Researcher: The target is alpha-ribazole phosphatase from Bacteroidota: MEIHLIRHTAVENPENLCYGFAEMPLRENYVEDCKALDLGEEFDLVISSPSERCCLVGDHFKFDYTTDERLREMNFGSWEMKKWSEIPEKEINPWYQDFVNVKVPDGESLLDMEVRVSEFWKELTRRKDVSKVLIVTHGGVIRLIIRQILQFPLENLFHIQIDYGRKVIIRVSEDHVFIKGMNI

The starting nanobody, numbered sequentially along its chain, is: QVQLQESGGGLVQAGGSLKLSCTASGLTDDIVSLGWFRQIARKKREFVASIRLKSGETNYLDSVKGRFIISRDDAKNTLYLQMNSLKPEDTAVYYCAARRDLESWEYILGPFYWGQGTQVTVSS

In silico complex, binder last:
């Protein structure tokens, strides 16, 4: 199985709002951003995050995709749509110290998110009926999938950079997993 | 360039007091808070106290709350930490820090500027 993981194209966020589960618009010129994506290949299966910013990429290429809730970005709970600079110090400081385990108020921890992304990945890689898969998702999800393969500590997750509109290509066989490309 | 310089560390007996200072220069508009961290040997830096530049909101590590007081002199761009009722477990290198606005959670590892640190030693 060959799996292409793509991060949606750039969002419009001039206020530096915290967002994950909340809807965030793509840039006004996102059609041009989509044209720059190398997605002209045929895929047996296309799965998207339900977030509009991911679905719009799939819609642009006219893919026949399904959605999976486990592919959403981090649930930032009560922080969603607040400016990062305006999140209370009492809430954000513990999170800076332990972002793996600290649960955002009314949201999830990175560990909670890792569980749902891991379940999705295990279910996908057990399939025998597809050979070339496209996943349209978010930077956090892609990093967590790389972590499933490389098994490094979650505290190190953000040493990996995946830019908007960039992808990771993974090959999975019975007993072997390759990361063929990162941030391409 | 953001530059932070700590001073005021030293040796003090348990129950004593120290006042740390941090002079800050080159603070950019995206700096949202100033604070103090401490590091005990071979451990990660521990948050001690912070002050938000716009609102003046303060936050403290629970174990220092009521003993330590963070304050700021805006005219001099100087941050202070008044440390009272010092205990041997307060022995650490104390770092001044400036925190940038976080554009995205993916930059969580990089938003801090650090001073060089000042040693505080509390004898029993």
């Amino acid at each position: 199985m060959e799996i292409h993981l793509i991060r949606h194209t750039a969002v419009e966020n001039p206020e530096n709002l915290c967002y994950g589960f909340a809807e965030m618009p793509l840039r006004e010129n996102y059609v041009e951003d989509c044209k720059a994506l190398d997605l002209g290949e045929e895929f047996d299966l296309v799965i998207s995050s339900p977030s509009e910013r991911c679905c719009l990429v799939g819609d642009h290429f006219k893919f026949d995709y399904t959605t999976d809730e486990r592919l959403r970005e981090m649930n930032f709970g009560s922080w969603e749509m607040k400016k990062w600079s305006e999140i209370p110090e009492k809430e954000i400081n513990p999170w800076y110290q332990d972002f793996v385990n600290v649960k955002v108020p009314d949201g999830e921890s990175l560990l909670d998110m890792e569980v749902r992304v891991s379940e999705f990945w295990k279910e996908l890689t057990r399939r025998k009926d597809v050979s070339k898969v496209l996943i349209v998702t978010h930077g956090g999800v892609i990093r967590l999938i790389i972590r499933q393969i490389l098994q490094f500590p979650l505290e190190n997750l953000f040493h990996i950079q995946i830019d908007y509109g960039r992808k990771v290509i993974i090959r999975v066989s019975e007993d072997h997993v390759f990361i063929k490309g990162m941030n391409i | 360039q953001v530059q932070l310089q700590e001073s005021g560390g030293g040796l003090v007996q348990a129950g004593g007091s120290l006042k740390l200072s941090c002079t800050a220069s080159g603070l950019t508009d995206d700096i949202v808070s100033l604070g103090w961290f401490r590091q005990i040997a071979r451990k990660k830096r521990e948050f001690v106290a912070s002050i938000r530049l716009k609102s003046g909101e303060t936050n403290y590590l629970d174990s220092v709350k009521g003993r330590f007081i963070i304050s700021r002199d805006d005219a001099k761009n100087t941050l202070y930490l008044q440390m009272n009722s010092l205990k041997p477990e307060d022995t650490a290198v104390y770092y001044c820090a400036a925190r940038r606005d976080l554009e995205s959670w993916e930059y969580i590892l990089g938003p801090f500027y650090w001073g060089q640190g000042t040693q505080v030693t509390v004898s029993s």

Modeller: All structures and binding outcomes here are computed predictions, not measurements.

Researcher: The first variant changes Arg52 to Lys in CDR2, and Asp101 to Glu and Glu106 to Asp in CDR3. On the target, Arg52 forms a salt bridge with Glu89, Asp101 hydrogen-bonds to the Ser85 backbone, and Glu106 pairs with Arg7 and Arg143. Which way does predicted binding move?

Modeller: Upward, so all three are carried forward. Lys52 touches target Glu89 without the salt bridge, and Glu101 loses its backbone bond. Asp106 holds both arginines and bonds to target Gln161 through backbone. These contacts don't explain the gain, and no single change can take credit.

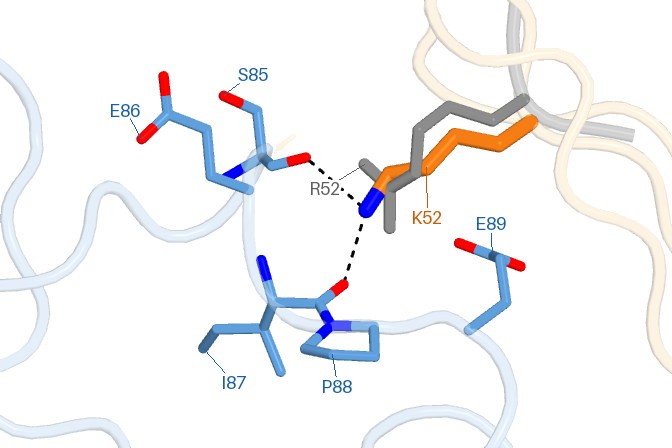
Arg52 to Lys near target Ser85, Ile87 and Glu89, with the old side chain gray, the new one orange and target residues blue. Only one of the repeated predictions is pictured each time, with dashes for its possible hydrogen bonds; the text counts only contacts that most of the models share.

Researcher: Next come Lys52 to Asn, Asn59 to Asp and Arg99 to Asn. All three old residues contact target Glu89, Arg99 through a salt bridge. Does this qualify as a predicted improvement?

Modeller: It doesn't; predicted binding falls sharply, and no reliable bound arrangement emerges. Removing two positive charges and adding a negative one around a target glutamate is probably unfavorable.

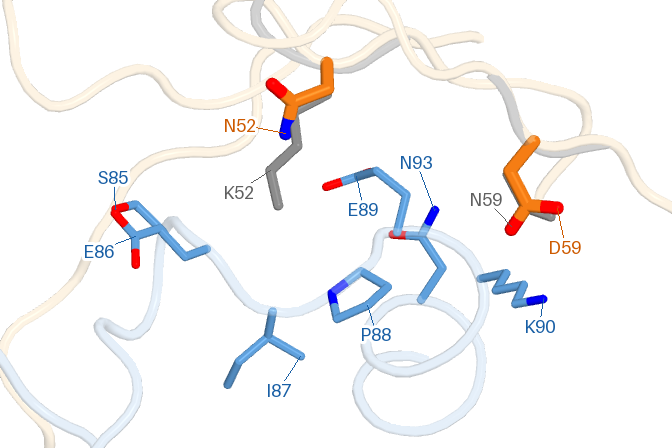
Lys52 to Asn and Asn59 to Asp, overlaid on the earlier pose near target Glu89 and Lys90.

Researcher: Binder Pro111, in CDR3, rests against target Tyr96. Is Pro111 to Ala predicted to be better, worse or the same as the best design so far?

Modeller: Better, and it stays. Alanine touches the same tyrosine, so contacts offer no explanation. Without proline's ring, the loop may settle more comfortably.

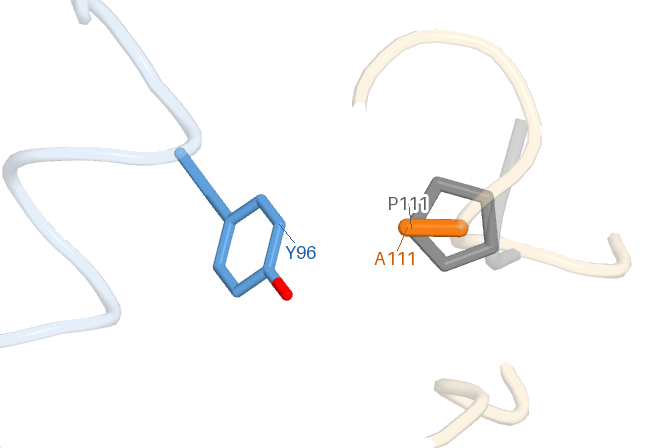
Pro111 to Ala beside target Tyr96.

Researcher: Binder Asn59, in CDR2, lies against target Glu89 and Lys90. Does Asn59 to Lys give better predicted affinity?

Modeller: No, far poorer. Lys59 only grazes Glu89. Binder Lys44 gains a salt bridge to target Asp98, but contacts with target Ser85, Asn93 and Gln97 are lost. A long, positive side chain may be awkward beside the target's own lysine.

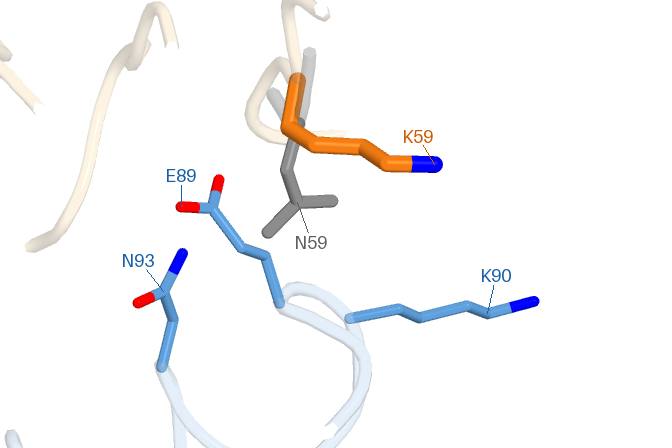
Asn59 to Lys near target Glu89, Lys90 and Asn93.

Researcher: Consider Glu57 to Arg, Leu102 to Tyr and Glu103 to His. On the target, Glu57 bonds to the Glu89 backbone, Leu102 nestles against Trp84, Trp95 and Tyr96, and Glu103 touches Asn16. Where does predicted binding go?

Modeller: Steeply down. Arg57 finds no stable partner, and Tyr102 and His103 merely brush the target. New salt bridges from binder Lys44 and Lys52 don't compensate. Losing leucine's fit among the aromatic rings may contribute, though the changes can't be separated.

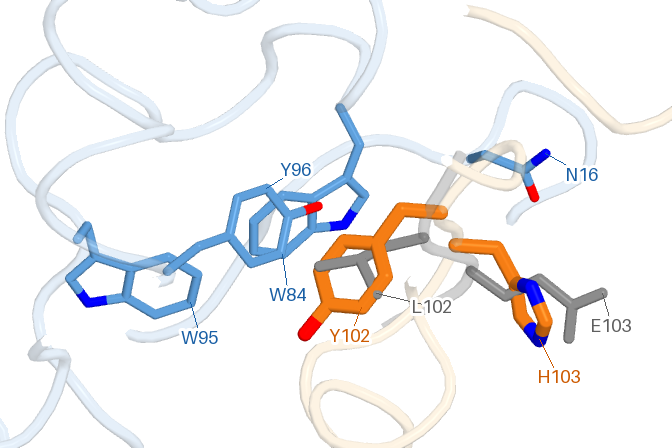
Leu102 to Tyr and Glu103 to His near target Asn16, Trp84, Trp95 and Tyr96.

Researcher: Now take Lys52 to Asn, Leu102 to Phe and Ala111 to Pro. Lys52 bonds to the target backbone at Ser85 and Ile87, while Leu102 and Ala111 both touch target Tyr96. Does it make the cut on predicted binding?

Modeller: No, it is much weaker in the model. Asn52 loses those bonds, perhaps being too short. Phe102 meets target Trp84 and Tyr96 but misses Trp95. Pro111 still touches Tyr96, but undoes an earlier gain.

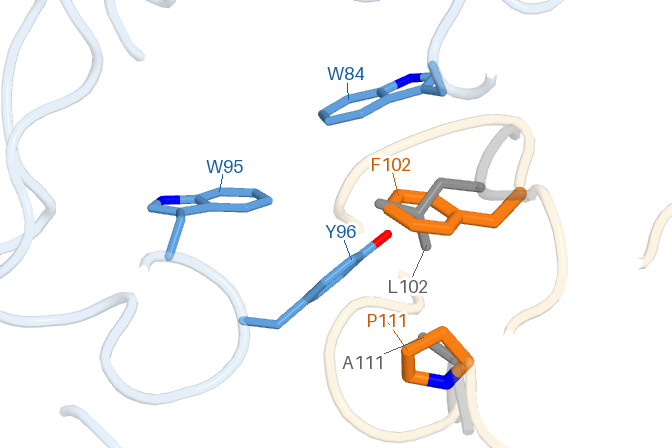
Leu102 to Phe and Ala111 to Pro near target Trp84, Trp95 and Tyr96.

Researcher: Binder Arg100, in CDR3, only skims target Tyr96. How does Arg100 to Val compare with the best design so far?

Modeller: It is predicted to be worse. Valine skims Tyr96 too, but binder Glu57 loses its bond to target Glu89, and binder Leu102 leaves target Trp95. The effect looks indirect, possibly through loop shape.

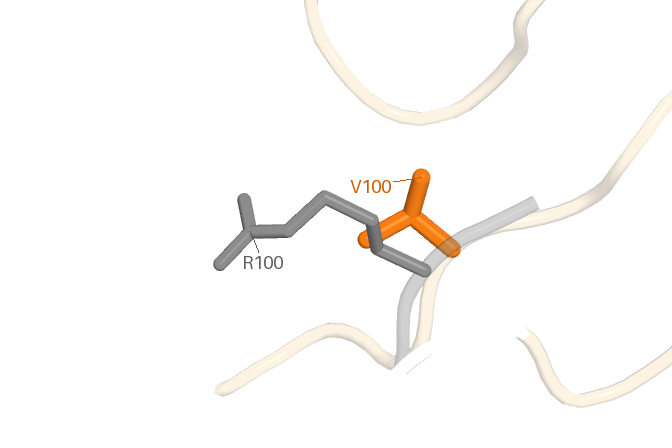
Arg100 to Val, with no target residue close enough to be drawn.

Researcher: Binder Glu103, also in CDR3, sits against target Asn16. Does Glu103 to Pro raise predicted affinity?

Modeller: Yes, and this becomes the best design so far. Proline itself makes only glancing contacts, but the interface shifts. Binder Ser33 bonds to target Glu89, and framework residues Phe37 and Lys44 meet target Asn93 and Asp98, while a few other contacts go. Proline may hold the loop in a shape that seats the nanobody better.

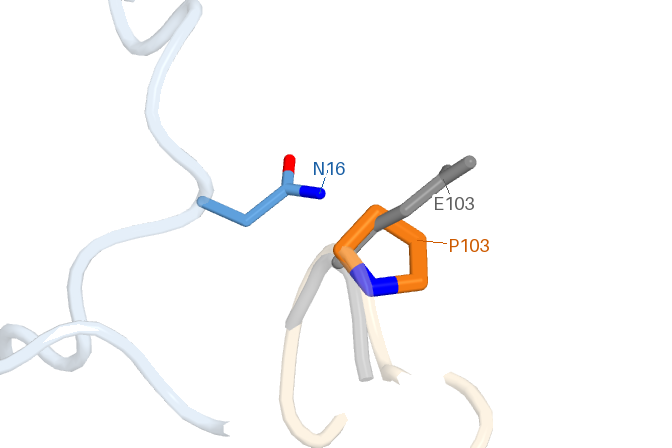
Glu103 to Pro beside target Asn16.

Researcher: Binder Leu109, in CDR3, contacts target Phe99, Phe158 and His159. Which direction does modelled binding take with Leu109 to Ile?

Modeller: Downward. Isoleucine keeps Phe158 and His159 but loses Phe99. It is just as hydrophobic, but branches closer to the backbone, which probably spoils its reach across this patch.

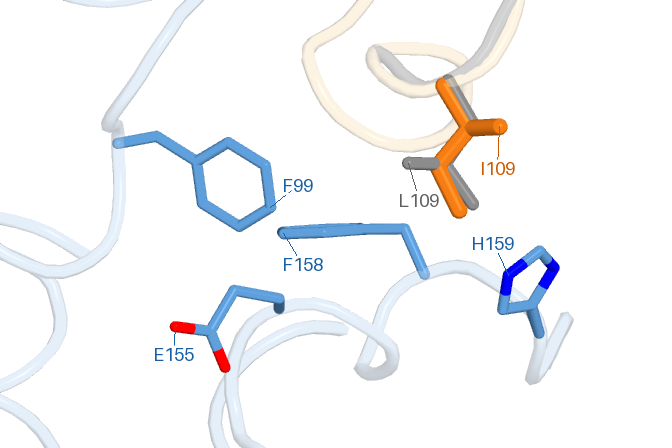
Leu109 to Ile near target Phe99, Phe158 and His159.

Researcher: Binder Asp106 forms salt bridges with target Arg7 and Arg143. If I keep only predicted gains, do I keep Asp106 to Asn?

Modeller: You don't; predicted binding drops heavily. Asparagine hydrogen-bonds to Arg143 and keeps the backbone bond to target Gln161, but both salt bridges disappear. Binder Lys65 also ends up near the like-charged target Lys90. Since size hardly changes, the negative charge is very likely what matters.

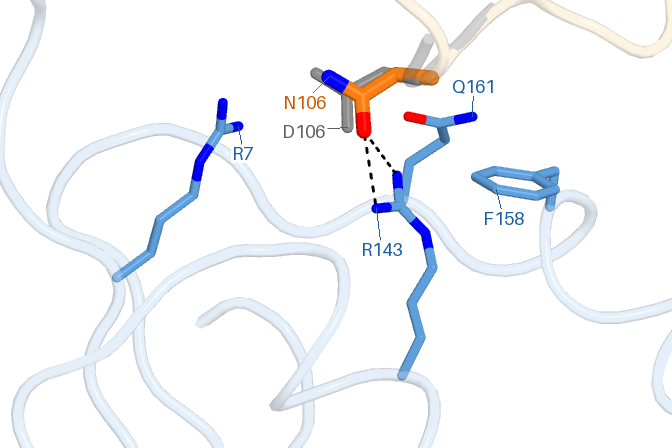
Asp106 to Asn near target Arg7, Arg143 and Gln161.

Researcher: Another variant combines Leu102 to Tyr, Ser104 to Val and Ile108 to Leu in CDR3. On the target, Leu102 now touches Tyr96, Ser104 grazes Trp84, and Ile108 contacts Trp95, Tyr96, Phe99 and Phe158. Is it better, worse or the same?

Modeller: Far worse, by prediction. Leu108 keeps the same partners and Val104 meets target Trp84, Trp95 and Tyr96, but Tyr102 trades Tyr96 for a backbone bond with target Asn16. Framework contacts to target Lys90, Asn93 and Asp98 vanish. Extra bulk may displace the loop, although no one change is isolated.

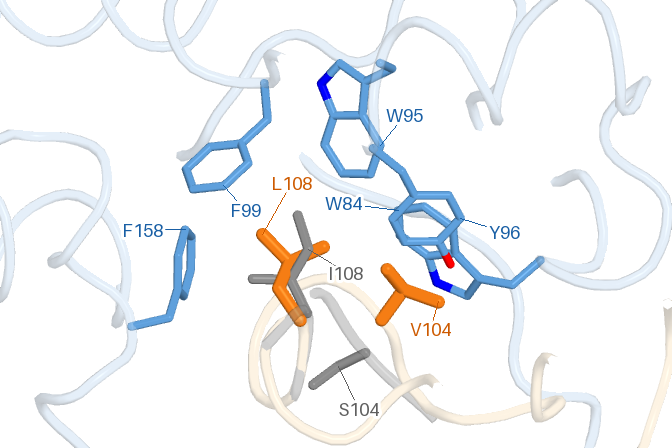
Ile108 to Leu and Ser104 to Val near target Trp84, Trp95, Tyr96, Phe99 and Phe158.

Researcher: What about Trp105 to Tyr, Asp106 to Glu and Tyr107 to Phe? Trp105 fills a largely hydrophobic target pocket that includes Met74, Phe76, Trp84, Trp95, Leu110 and Met113. Asp106 holds the two arginines, and Tyr107 brushes target Gln161. Is higher affinity expected?

Modeller: No, lower. Tyr105 gains a hydrogen bond to target Glu73 but loses Trp95, Leu110 and Met113. Glu106 keeps both salt bridges without the bond to Gln161, and Phe107 has no lasting contact. A less completely filled pocket is one plausible cause.

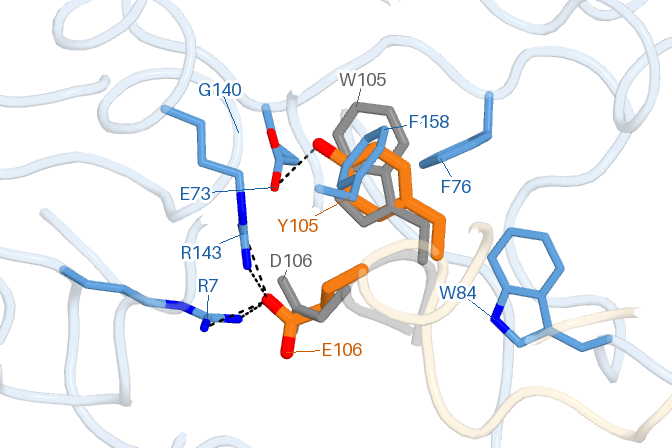
Trp105 to Tyr and Asp106 to Glu near target Arg7, Glu73, Phe76, Trp84 and Arg143.

Researcher: Then there are Leu109 to Asn, Ala111 to Leu and Phe112 to Leu. Leu109 covers target Phe99, Phe158 and His159, and the other two touch target Tyr96. How does predicted binding move?

Modeller: A long way down. Both leucines still touch Tyr96. Asn109 bonds to the Phe158 backbone but gives up Phe99 and His159, and binder Lys44 loses a salt bridge with target Glu155. A small polar residue probably suits this aromatic patch poorly, though the other changes may share the blame.

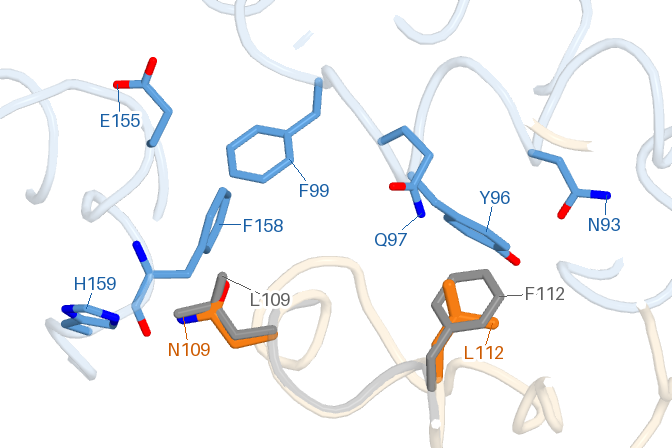
Leu109 to Asn and Phe112 to Leu near target Tyr96, Phe99, Phe158 and His159.

Researcher: Take Arg99 to Tyr, Asp106 to Tyr and Phe112 to Lys. Arg99 pairs with target Glu89, Asp106 with target Arg7 and Arg143, and Phe112 leans on target Tyr96. Does this count as a predicted gain?

Modeller: No, it is a large loss, and the model finds no dependable way to seat the binder. Two charge anchors go at once, and neutralizing position 106 alone is already very costly in the predictions.

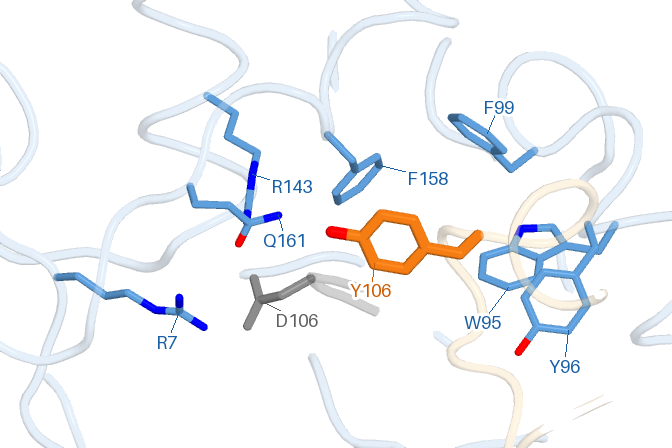
Asp106 to Tyr, overlaid on the earlier pose near target Arg7, Arg143 and Gln161.

Researcher: Binder Pro103 lightly touches target Asn13, Asn16 and Trp84. Is Pro103 to Thr better, worse or level with the best design so far?

Modeller: Worse, in the model. Threonine sits against Asn16, and binder Leu102 regains target Trp95. However, the contacts from binder Ser33, Phe37 and Lys44 that arrived with proline are lost, supporting the idea that this position works through loop shape.

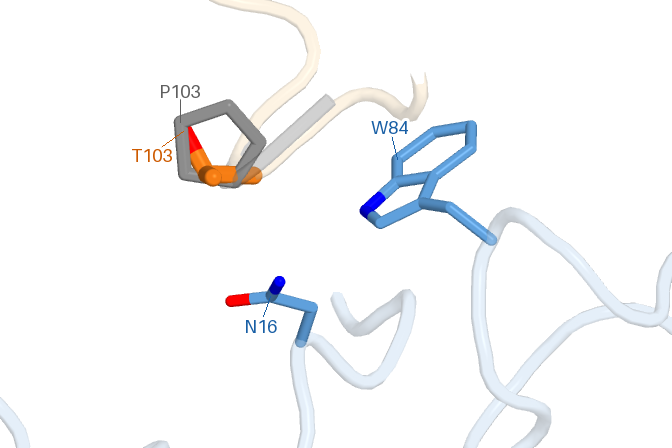
Pro103 to Thr near target Asn16 and Trp84.

Researcher: Binder Leu102 rests on target Tyr96. Does Leu102 to Ile improve predicted affinity?

Modeller: No, it is about equal, so leucine stays. Isoleucine keeps Tyr96 and adds target Trp84. This spot seems to accept either aliphatic shape, and an added contact need not bring a gain.

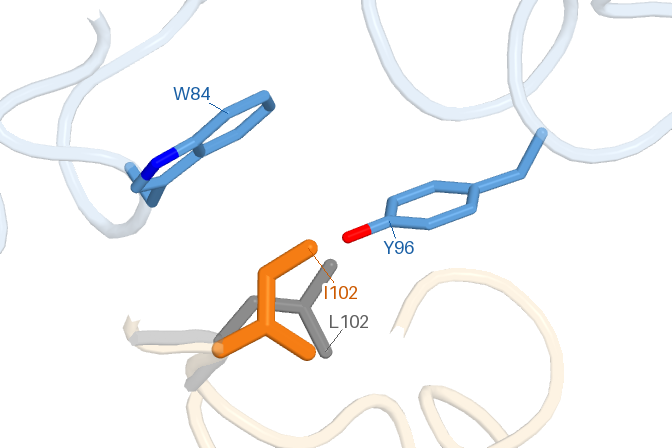
Leu102 to Ile near target Trp84 and Tyr96.

Researcher: Consider Arg99 to His, Leu109 to Val and Phe112 to Leu. On the target, Arg99 pairs with Glu89, both it and Phe112 touch Tyr96, and Leu109 spans Phe99, Phe158 and His159. Which way does modelled binding go?

Modeller: Sharply downward. Leu112 keeps Tyr96 and His99 hydrogen-bonds to it, but the Glu89 salt bridge is gone, probably because histidine is shorter and mostly neutral. Val109 misses Phe99, as isoleucine does. Both losses may contribute.

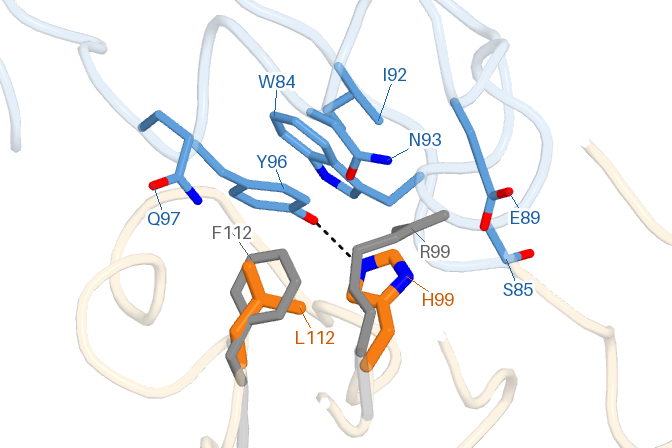
Arg99 to His and Phe112 to Leu near target Glu89 and Tyr96.

Researcher: Which design is best overall, and what does this target want?

Modeller: The best carries Arg52 to Lys, Asp101 to Glu, Glu103 to Pro, Glu106 to Asp and Pro111 to Ala. It has a confidently modelled interface and is predicted to bind far better than the start. Its sequence is: QVQLQESGGGLVQAGGSLKLSCTASGLTDDIVSLGWFRQIARKKREFVASIKLKSGETNYLDSVKGRFIISRDDAKNTLYLQMNSLKPEDTAVYYCAARRELPSWDYILGAFYWGQGTQVTVSS

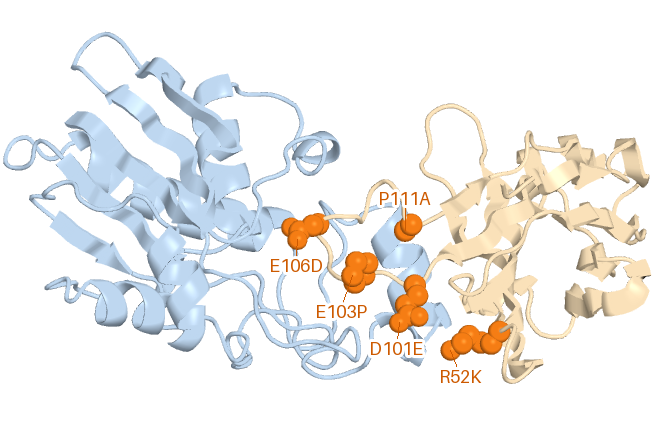
The final complex, with the target pale blue, the binder pale orange and side chains that differ from the start as orange spheres.

The predictions favor a CDR3 that combines hydrophobic packing with charge pairing. Binder Trp105 fills the pocket, Ile108 and Leu109 cover the aromatic patch around target Phe99 and Phe158, and Phe112 meets target Tyr96. Position 106 needs an acid facing target Arg7 and Arg143. Arg99 and Lys52 appear to suit target Glu89, though their replacements all come with other changes. Leucine or isoleucine serves at 102, while Arg100, Pro103 and Ala111 seem to help through loop shape.

The predictions argue against neutralizing 106, putting lysine at 59, or using residues at 109 that miss target Phe99. More tentatively, they disfavor aromatic rings at 102 and a smaller ring at 105.